A lone tryptophan sits on a helix of the acyl carrier protein from Ancylobacter, with two arginines to one side and a run of hydrophobic side chains to the other. This protein is the target of a 71-residue minibinder. All structures and binding effects described here are predicted by computation, and none is measured in a laboratory.

Target sequence: MQTSLDSERVLRWIVIYLAVISGEDSETIDLDSHLSHFDIDSVDAVEMALQFETTFNRPIGAEFFLVSELTIRELAGRIVANAAGHHV

Starting binder: PSPFEIELERLRRALEFLVRRLLRRGVSDEEIRRRIMLWARNEAEDAESPEDAEAMLDLAEEVIAEVYRQA

Modelled complex:
């Protein structure tokens, strides 16, 4: 019933999403790059949250994608941790 | 509709958003196709069957064609 998100899937998803939006090669995106590198504004964050919901079949707050000082690795960790804390 | 058909419809809408966003940013047709198919292939990795994966990729091709007809 309860499943936590797979951190490798979330990490890969973030990398692929950012590659698609930016045009950067997904194989060269540094996981320790900060989200600020990609210039995600509030409209972008809402769209990213909608795409996340499509992929993972669960909602996420757009604010996860607006913490510009996070690295990609840290963002994935926060998403996975948040999913684990939503269990009923 | 089956759970997979519901999932395909959600994917269709998400793909339409991505294609239109890339169009607004002036991304070339060839690059849009490359990026959208990359996205679709990544989504298809979690498909329950080869048939489901193929349907998701076919959907991505269809969405690209449909958005360009409307542009």
């Amino acid at each position: 019933m309860q499943t936590s998100l797979d951190s490798e899937r979330v990490l890969r998803w973030i990398v692929i999403y950012l590659a698609v939006i930016s045009g950067e090669d997904s194989e060269t995106i540094d996981l320790d790059s900060h989200l600020s590198h990609f210039d995600i504004d509030s409209v972008d964050a809402v769209e990213m949250a909608l795409q996340f919901e499509t992929t993972f079949n669960r909602p996420i707050g757009a604010e996860f994608f607006l913490v510009s000082e996070l690295t990609i690795r840290e963002l994935a960790g926060r998403i996975v941790a948040n999913a684990a804390g939503h269990h009923v | 509709p089956s759970p997979f058909e519901i999932e395909l419809e959600r994917l269709r809408r998400a793909l339409e958003f991505l294609v239109r966003r890339l169009l607004r940013r002036g991304v070339s047709d060839e690059e849009i196709r490359r990026r959208i198919m990359l996205w679709a292939r990544n989504e298809a990795e979690d498909a329950e069957s080869p048939e489901d994966a193929e349907a998701m990729l076919d959907l991505a091709e269809e969405v690209i064609a449909e958005v360009y007809r409307q542009a």

Each mutant is made from the incumbent, the best design so far, and compared with it. Mutations are always in the binder.

Problem: Leu18, on the binder's first helix, rests against target Gln51, and Leu38, on the second, against target Ile16. What happens with histidine in place of Leu18 and arginine in place of Leu38?

Solution: The mutant ranks far lower. The binder shifts, with His18 hydrogen-bonding to target Tyr17 and Arg38 to the backbone of target Glu24, while three hydrogen bonds elsewhere disappear. Polar replacements for the leucines probably disfavor the original fit, though neither can be blamed alone.

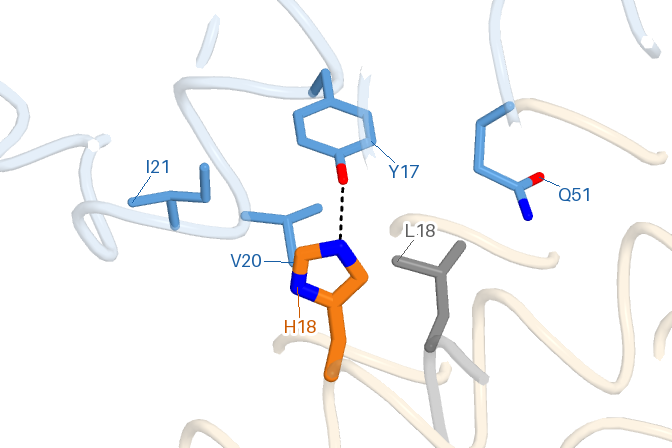
Histidine (orange) in place of Leu18 (gray), with target Tyr17, Val20, Ile21 and Gln51 in blue. Each close-up shows one of several predicted models, with close polar atoms joined by dashes; the text counts only contacts that most of the models share.

Problem: Leu22, on the first helix, only grazes target Val20. How does phenylalanine in place of Leu22 fare?

Solution: It ranks far lower. The ring packs against target Val20 and Ile21, but binder Arg21 and Arg25 each lose a hydrogen bond. The added bulk may displace these neighbors.

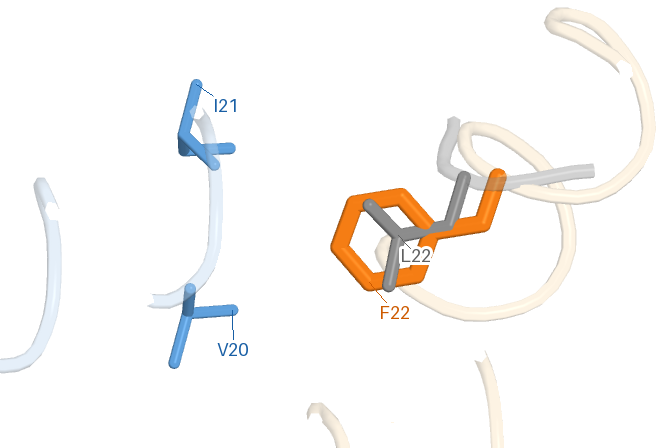
Phenylalanine in place of Leu22, with target Val20 and Ile21.

Problem: Arg35, on the second helix, lies against target Val20 and Gly23 and hydrogen-bonds to that valine's backbone. What comes of phenylalanine in place of Arg35?

Solution: The ranking is far lower, and the binder cannot be placed reliably on the target. Phenylalanine has no side-chain donor for a backbone carbonyl, which may matter here, where a target helix ends.

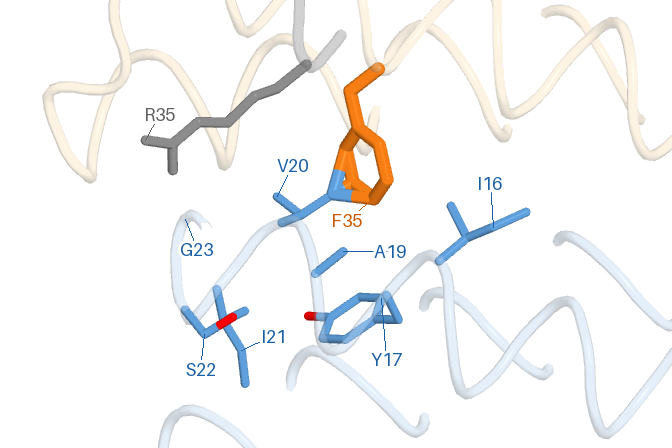
Phenylalanine in place of Arg35, with target residues including Val20 and Gly23.

Problem: Ala14, on the first helix, touches target Thr54 and makes a backbone hydrogen bond to target Gln51. What does arginine in place of Ala14 do?

Solution: This mutant ranks lower. Arg14 adds hydrogen bonds to target Thr54 and Thr55, but binder Leu18 leaves target Gln51, and binder Arg25 loses its bond to the backbone of target Ile21. The local gains seem to cost a better fit further along the helix.

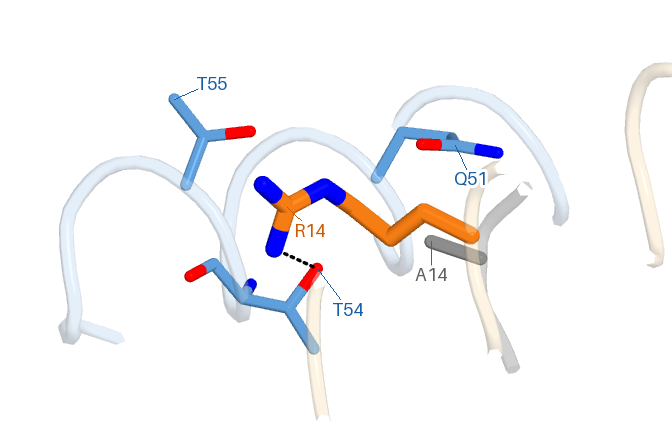
Arginine in place of Ala14, with target Gln51, Thr54 and Thr55.

Problem: Leu22 is just within reach of target Val20, while Glu43, on the second helix, touches and hydrogen-bonds to target Thr55. What about tryptophan in place of Leu22 with aspartate in place of Glu43?

Solution: The pair ranks far lower, with no dependable model of the complex. A large ring at position 22 is again a suspect, but the shorter acid could also contribute.

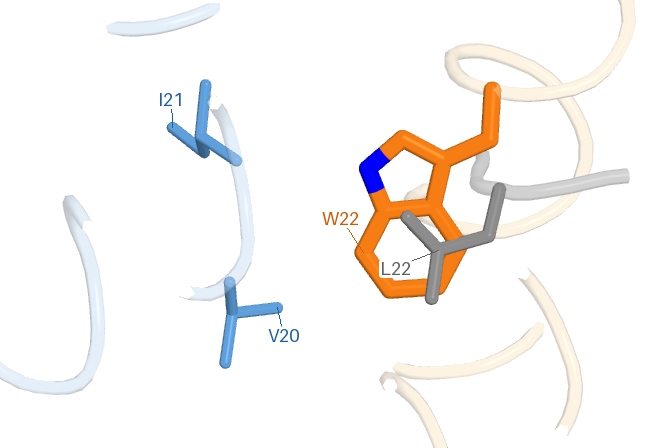
Tryptophan in place of Leu22, with target Val20 and Ile21.

Problem: Arg21, on the first helix, forms salt bridges with target Asp44 and Glu47, hydrogen-bonds to target Tyr17 and leans on target Ile21. Asn42, on the second, hydrogen-bonds to target Arg12 and touches target Ile16. What follows from tyrosine in place of Arg21 and glutamate in place of Asn42?

Solution: Together they rank far lower. Tyr21 and Glu42 keep only the packing against target Ile21 and Ile16, respectively. Removing a positive charge beside two target acids is a plausible cost, although its share is unknown.

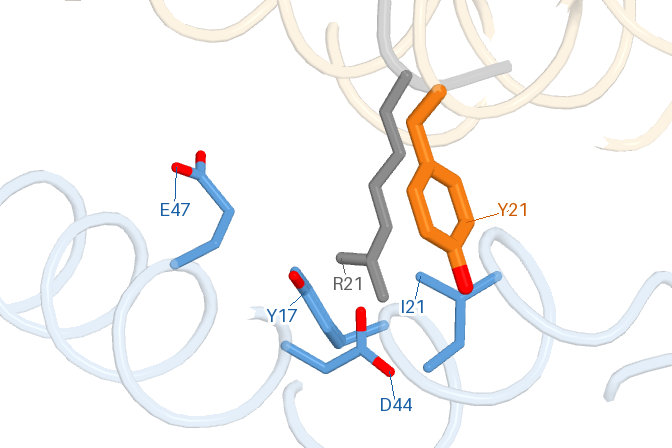
Tyrosine in place of Arg21, with target Tyr17, Ile21, Asp44 and Glu47.

Problem: Arg10, on the first helix, hydrogen-bonds to target Asn57. How does asparagine in place of Arg10 combine with tyrosine in place of the salt-bridging Arg21?

Solution: The combination ranks lower. Asn10 touches target Thr54, while Tyr21 lies against target Ile21 and Glu47 and hydrogen-bonds to target Asp44. Both mutants carrying Tyr21 fall behind, suggesting that a neutral ring is a poor substitute for those salt bridges.

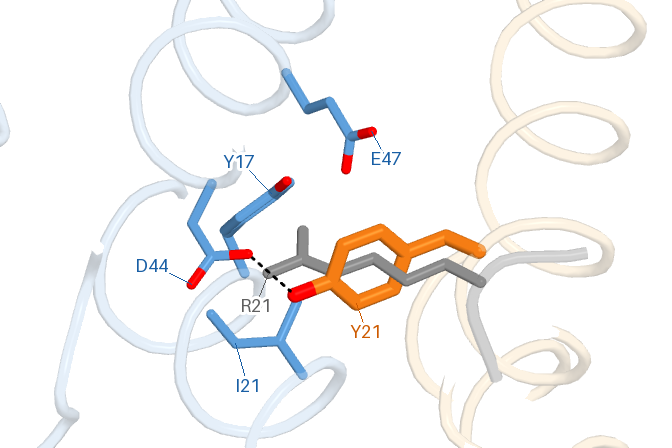
Tyrosine in place of Arg21 in this mutant, beside target Tyr17, Ile21, Asp44 and Glu47.

Problem: On the first helix, Leu11 brushes target Thr54, while Arg25 pairs with target Asp44 and hydrogen-bonds to the backbone of target Ile21. Where do lysine in place of Leu11 and leucine in place of Arg25 leave the design?

Solution: It ranks lower than the incumbent. Lys11 settles against target Thr54, but Leu25 hardly reaches target Ile21, and binder Arg21 loses its bond to target Tyr17. The lost polar contacts probably outweigh the added packing.

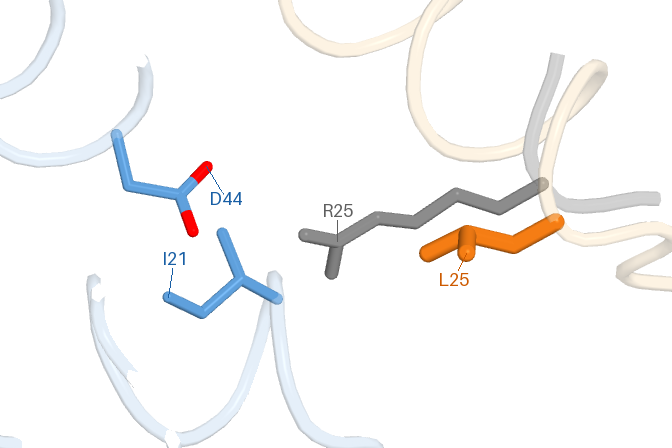
Leucine in place of Arg25, with target Ile21 and Asp44.

Problem: Phe17, on the first helix, makes only glancing contact with target Gln51. What is the effect of tyrosine in place of Phe17?

Solution: The mutant ranks higher and replaces the starting design as incumbent. Binder Tyr17 lies against target Val43 and Glu47 and hydrogen-bonds to target Asp44, so the added hydroxyl likely anchors the ring. Other contacts rearrange: binder Leu18 moves from target Gln51 to the target's own Tyr17, and binder Arg10 releases target Asn57.

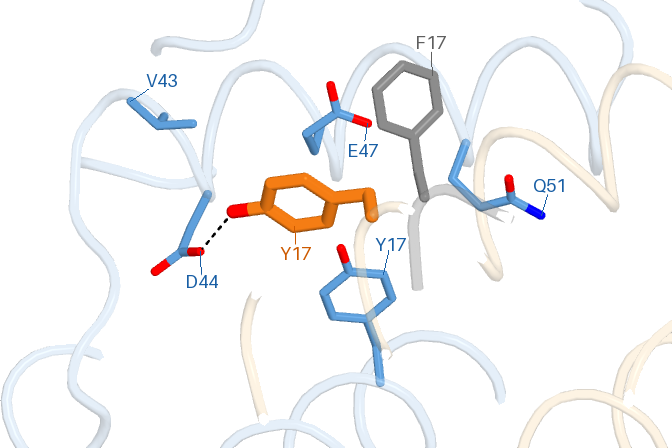
Tyrosine in place of Phe17, with target residues including Val43, Asp44, Glu47 and Gln51.

Problem: Binder Arg35 still touches target Val20 and Gly23 and bonds to the valine's backbone. How does leucine in place of Arg35 compare?

Solution: Leucine ranks lower. Of those contacts it keeps only target Gly23, and binder Tyr17 slips off target Val43. As with phenylalanine, the missing hydrogen bond is a likely cause.

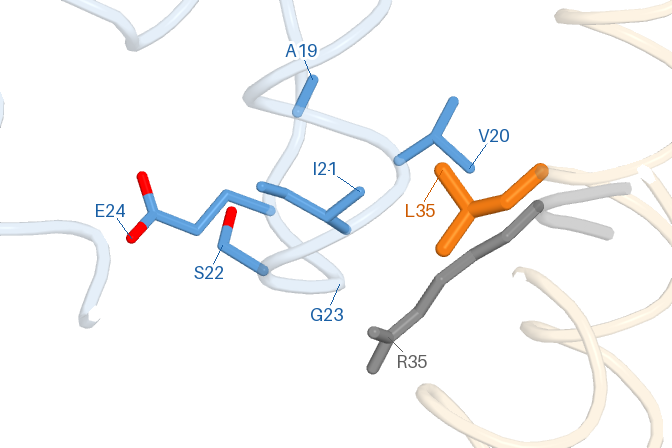
Leucine in place of Arg35, with target residues Ala19 through Glu24.

Problem: Binder Arg25 now forms a salt bridge with target Asp39, and Glu45, on the second helix, forms one with target Arg12. What happens with methionine in place of Arg25 and arginine in place of Glu45?

Solution: The ranking is essentially unchanged, and the incumbent stays. Met25 skims target Ile21, and Arg45 sits against target Arg12 despite their like charges. The contacts do not explain why losing both bridges costs so little.

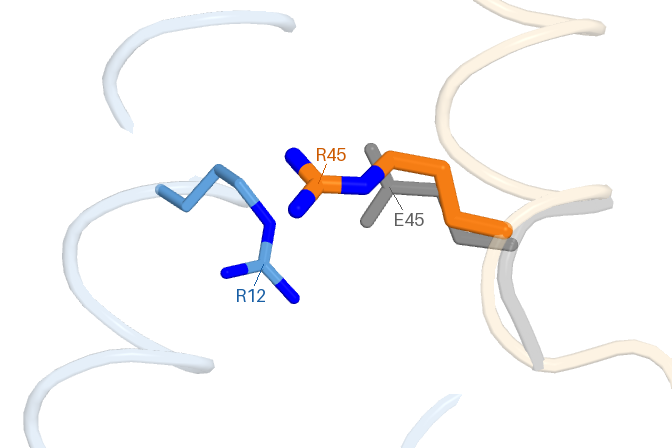
Arginine in place of Glu45, with target Arg12.

Problem: Binder Arg10 now rests on target Thr54, and Leu18 on target Tyr17 and Val20. What of serine in place of Arg10 with tryptophan in place of Leu18?

Solution: This pair ranks far lower. Ser10 hydrogen-bonds to target Thr54, Trp18 keeps target Tyr17 but loses Val20, and binder Arg21 parts from target Ile21. The indole may be too large for the leucine's niche, though it is not tested alone.

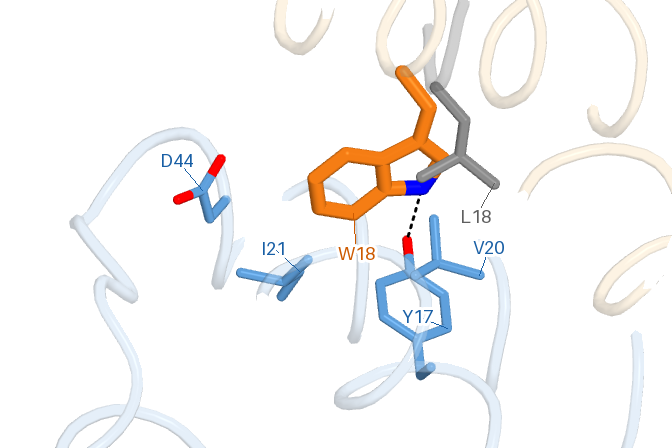
Tryptophan in place of Leu18, with target Tyr17, Val20, Ile21 and Asp44.

Problem: Binder Tyr17 meets target Val43, Asp44 and Glu47, while Arg35 meets target Val20 and Gly23. How do tryptophan in place of Tyr17 and tyrosine in place of Arg35 fare?

Solution: They rank far lower, and the binder's position is too uncertain to read contacts from. Each mutation reshapes a hydrogen-bonding side chain, so either or both could be responsible.

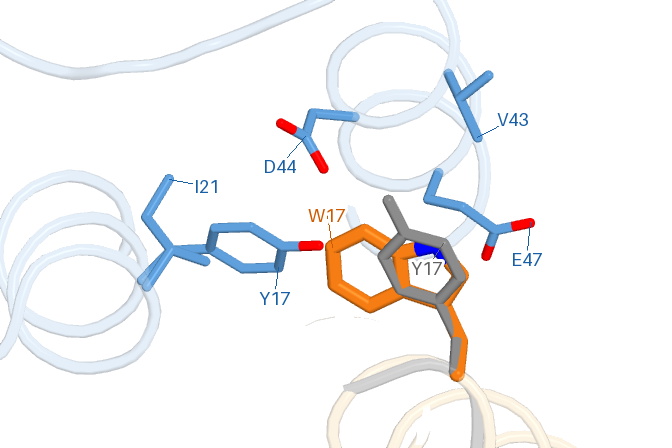
Tryptophan in place of binder Tyr17, overlaid on the incumbent's pose, with target Tyr17, Ile21, Val43, Asp44 and Glu47.

Problem: Binder Asn42 touches target Ile16 and makes a backbone hydrogen bond to target Arg9, while Glu43 bonds to target Thr55. What results from aspartate in place of Asn42 and arginine in place of Glu43?

Solution: The mutant ranks about level and is not kept. Asp42 gains a salt bridge with target Arg12, Arg43 preserves the bond to target Thr55, and binder Trp39 loses touch with target Val20. Gain and loss may cancel, and the threonine appears to accept a partner of either charge.

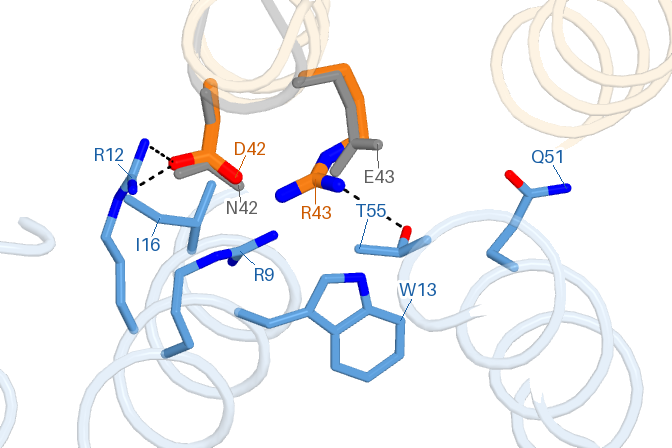
Aspartate in place of Asn42 and arginine in place of Glu43, with target residues including Arg9, Arg12, Ile16 and Thr55.

Problem: Trp39, on the second helix, spreads across target Trp13, Ile16, Tyr17, Val20 and Gln51. A turn away, Asn42 meets target Arg9 and Ile16. What do tyrosine in place of Trp39 and phenylalanine in place of Asn42 bring?

Solution: They bring a higher rank, and both are carried forward. Tyr39 hydrogen-bonds to target Trp13 and Gln51 while staying against target Tyr17. Phe42 nestles among target Arg9, Arg12, Trp13 and Ile16. The rings may divide the work, one supplying a hydroxyl and the other covering nonpolar surface, including the arginines' stems, but neither earns separate credit.

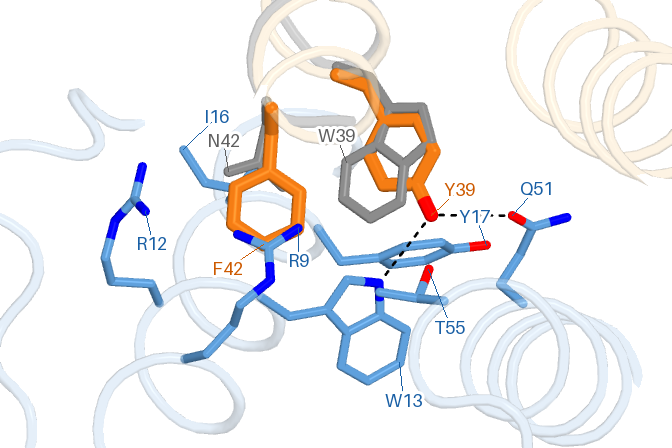
Tyrosine in place of Trp39 and phenylalanine in place of Asn42, with target residues including Arg12, Trp13, Ile16 and Gln51.

Problem: Binder Arg10 lies against target Thr54, and Glu43 touches and hydrogen-bonds to target Thr55. What happens with glycine in place of Arg10 and glutamine in place of Glu43?

Solution: This mutant ranks higher and becomes the incumbent. Gly10 scarcely meets target Thr54, and Gln43 retains just the hydrogen bond to target Thr55. With no new contact, the improvement is unexplained.

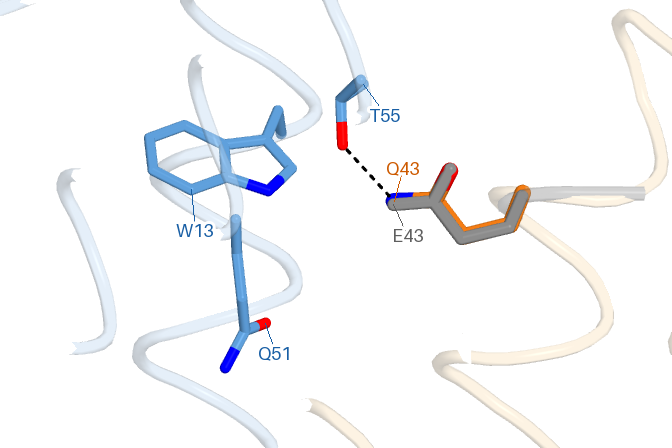
Glutamine in place of Glu43, with target Trp13, Gln51 and Thr55.

That last mutant is the best overall. It carries Gly10, Tyr17, Tyr39, Phe42 and Gln43, ranks far higher than the start, and has a confidently predicted interface.

Final binder: PSPFEIELEGLRRALEYLVRRLLRRGVSDEEIRRRIMLYARFQAEDAESPEDAEAMLDLAEEVIAEVYRQA

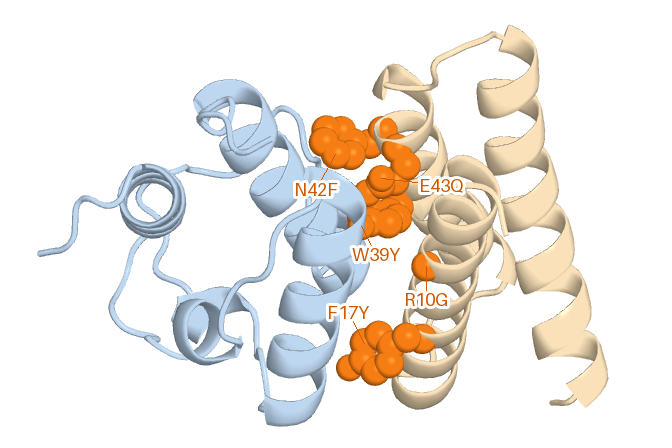
The final complex, with the target pale blue, the binder pale orange and side chains that differ from the start as orange spheres.

Against this target, the predictions favor two helices with different jobs. On the first, tyrosine at 17 and arginine at 21 engage target Asp44, while a modestly sized leucine at 18 covers target Tyr17 and Val20. Arginine at 25 pairs with target Asp39 and Asp41, though it seems less essential.

On the second helix, they favor arginine at 35 for the backbone of target Val20, leucine at 38 against target Ile16, and tyrosine at 39 together with phenylalanine at 42 around target Trp13. Position 43 suits a long hydrogen-bonding side chain facing target Thr55. Acids at 45 and 46 complement the target's arginines, although the charge at 45 appears negotiable.

The predictions argue against large rings at binder positions 18 and 22, arginine at 14, and hydrophobic or aromatic replacements for Arg21 and Arg35, with some of that evidence coming from paired mutations. Extra contacts at one position are a poor guide when they come at the expense of its neighbors.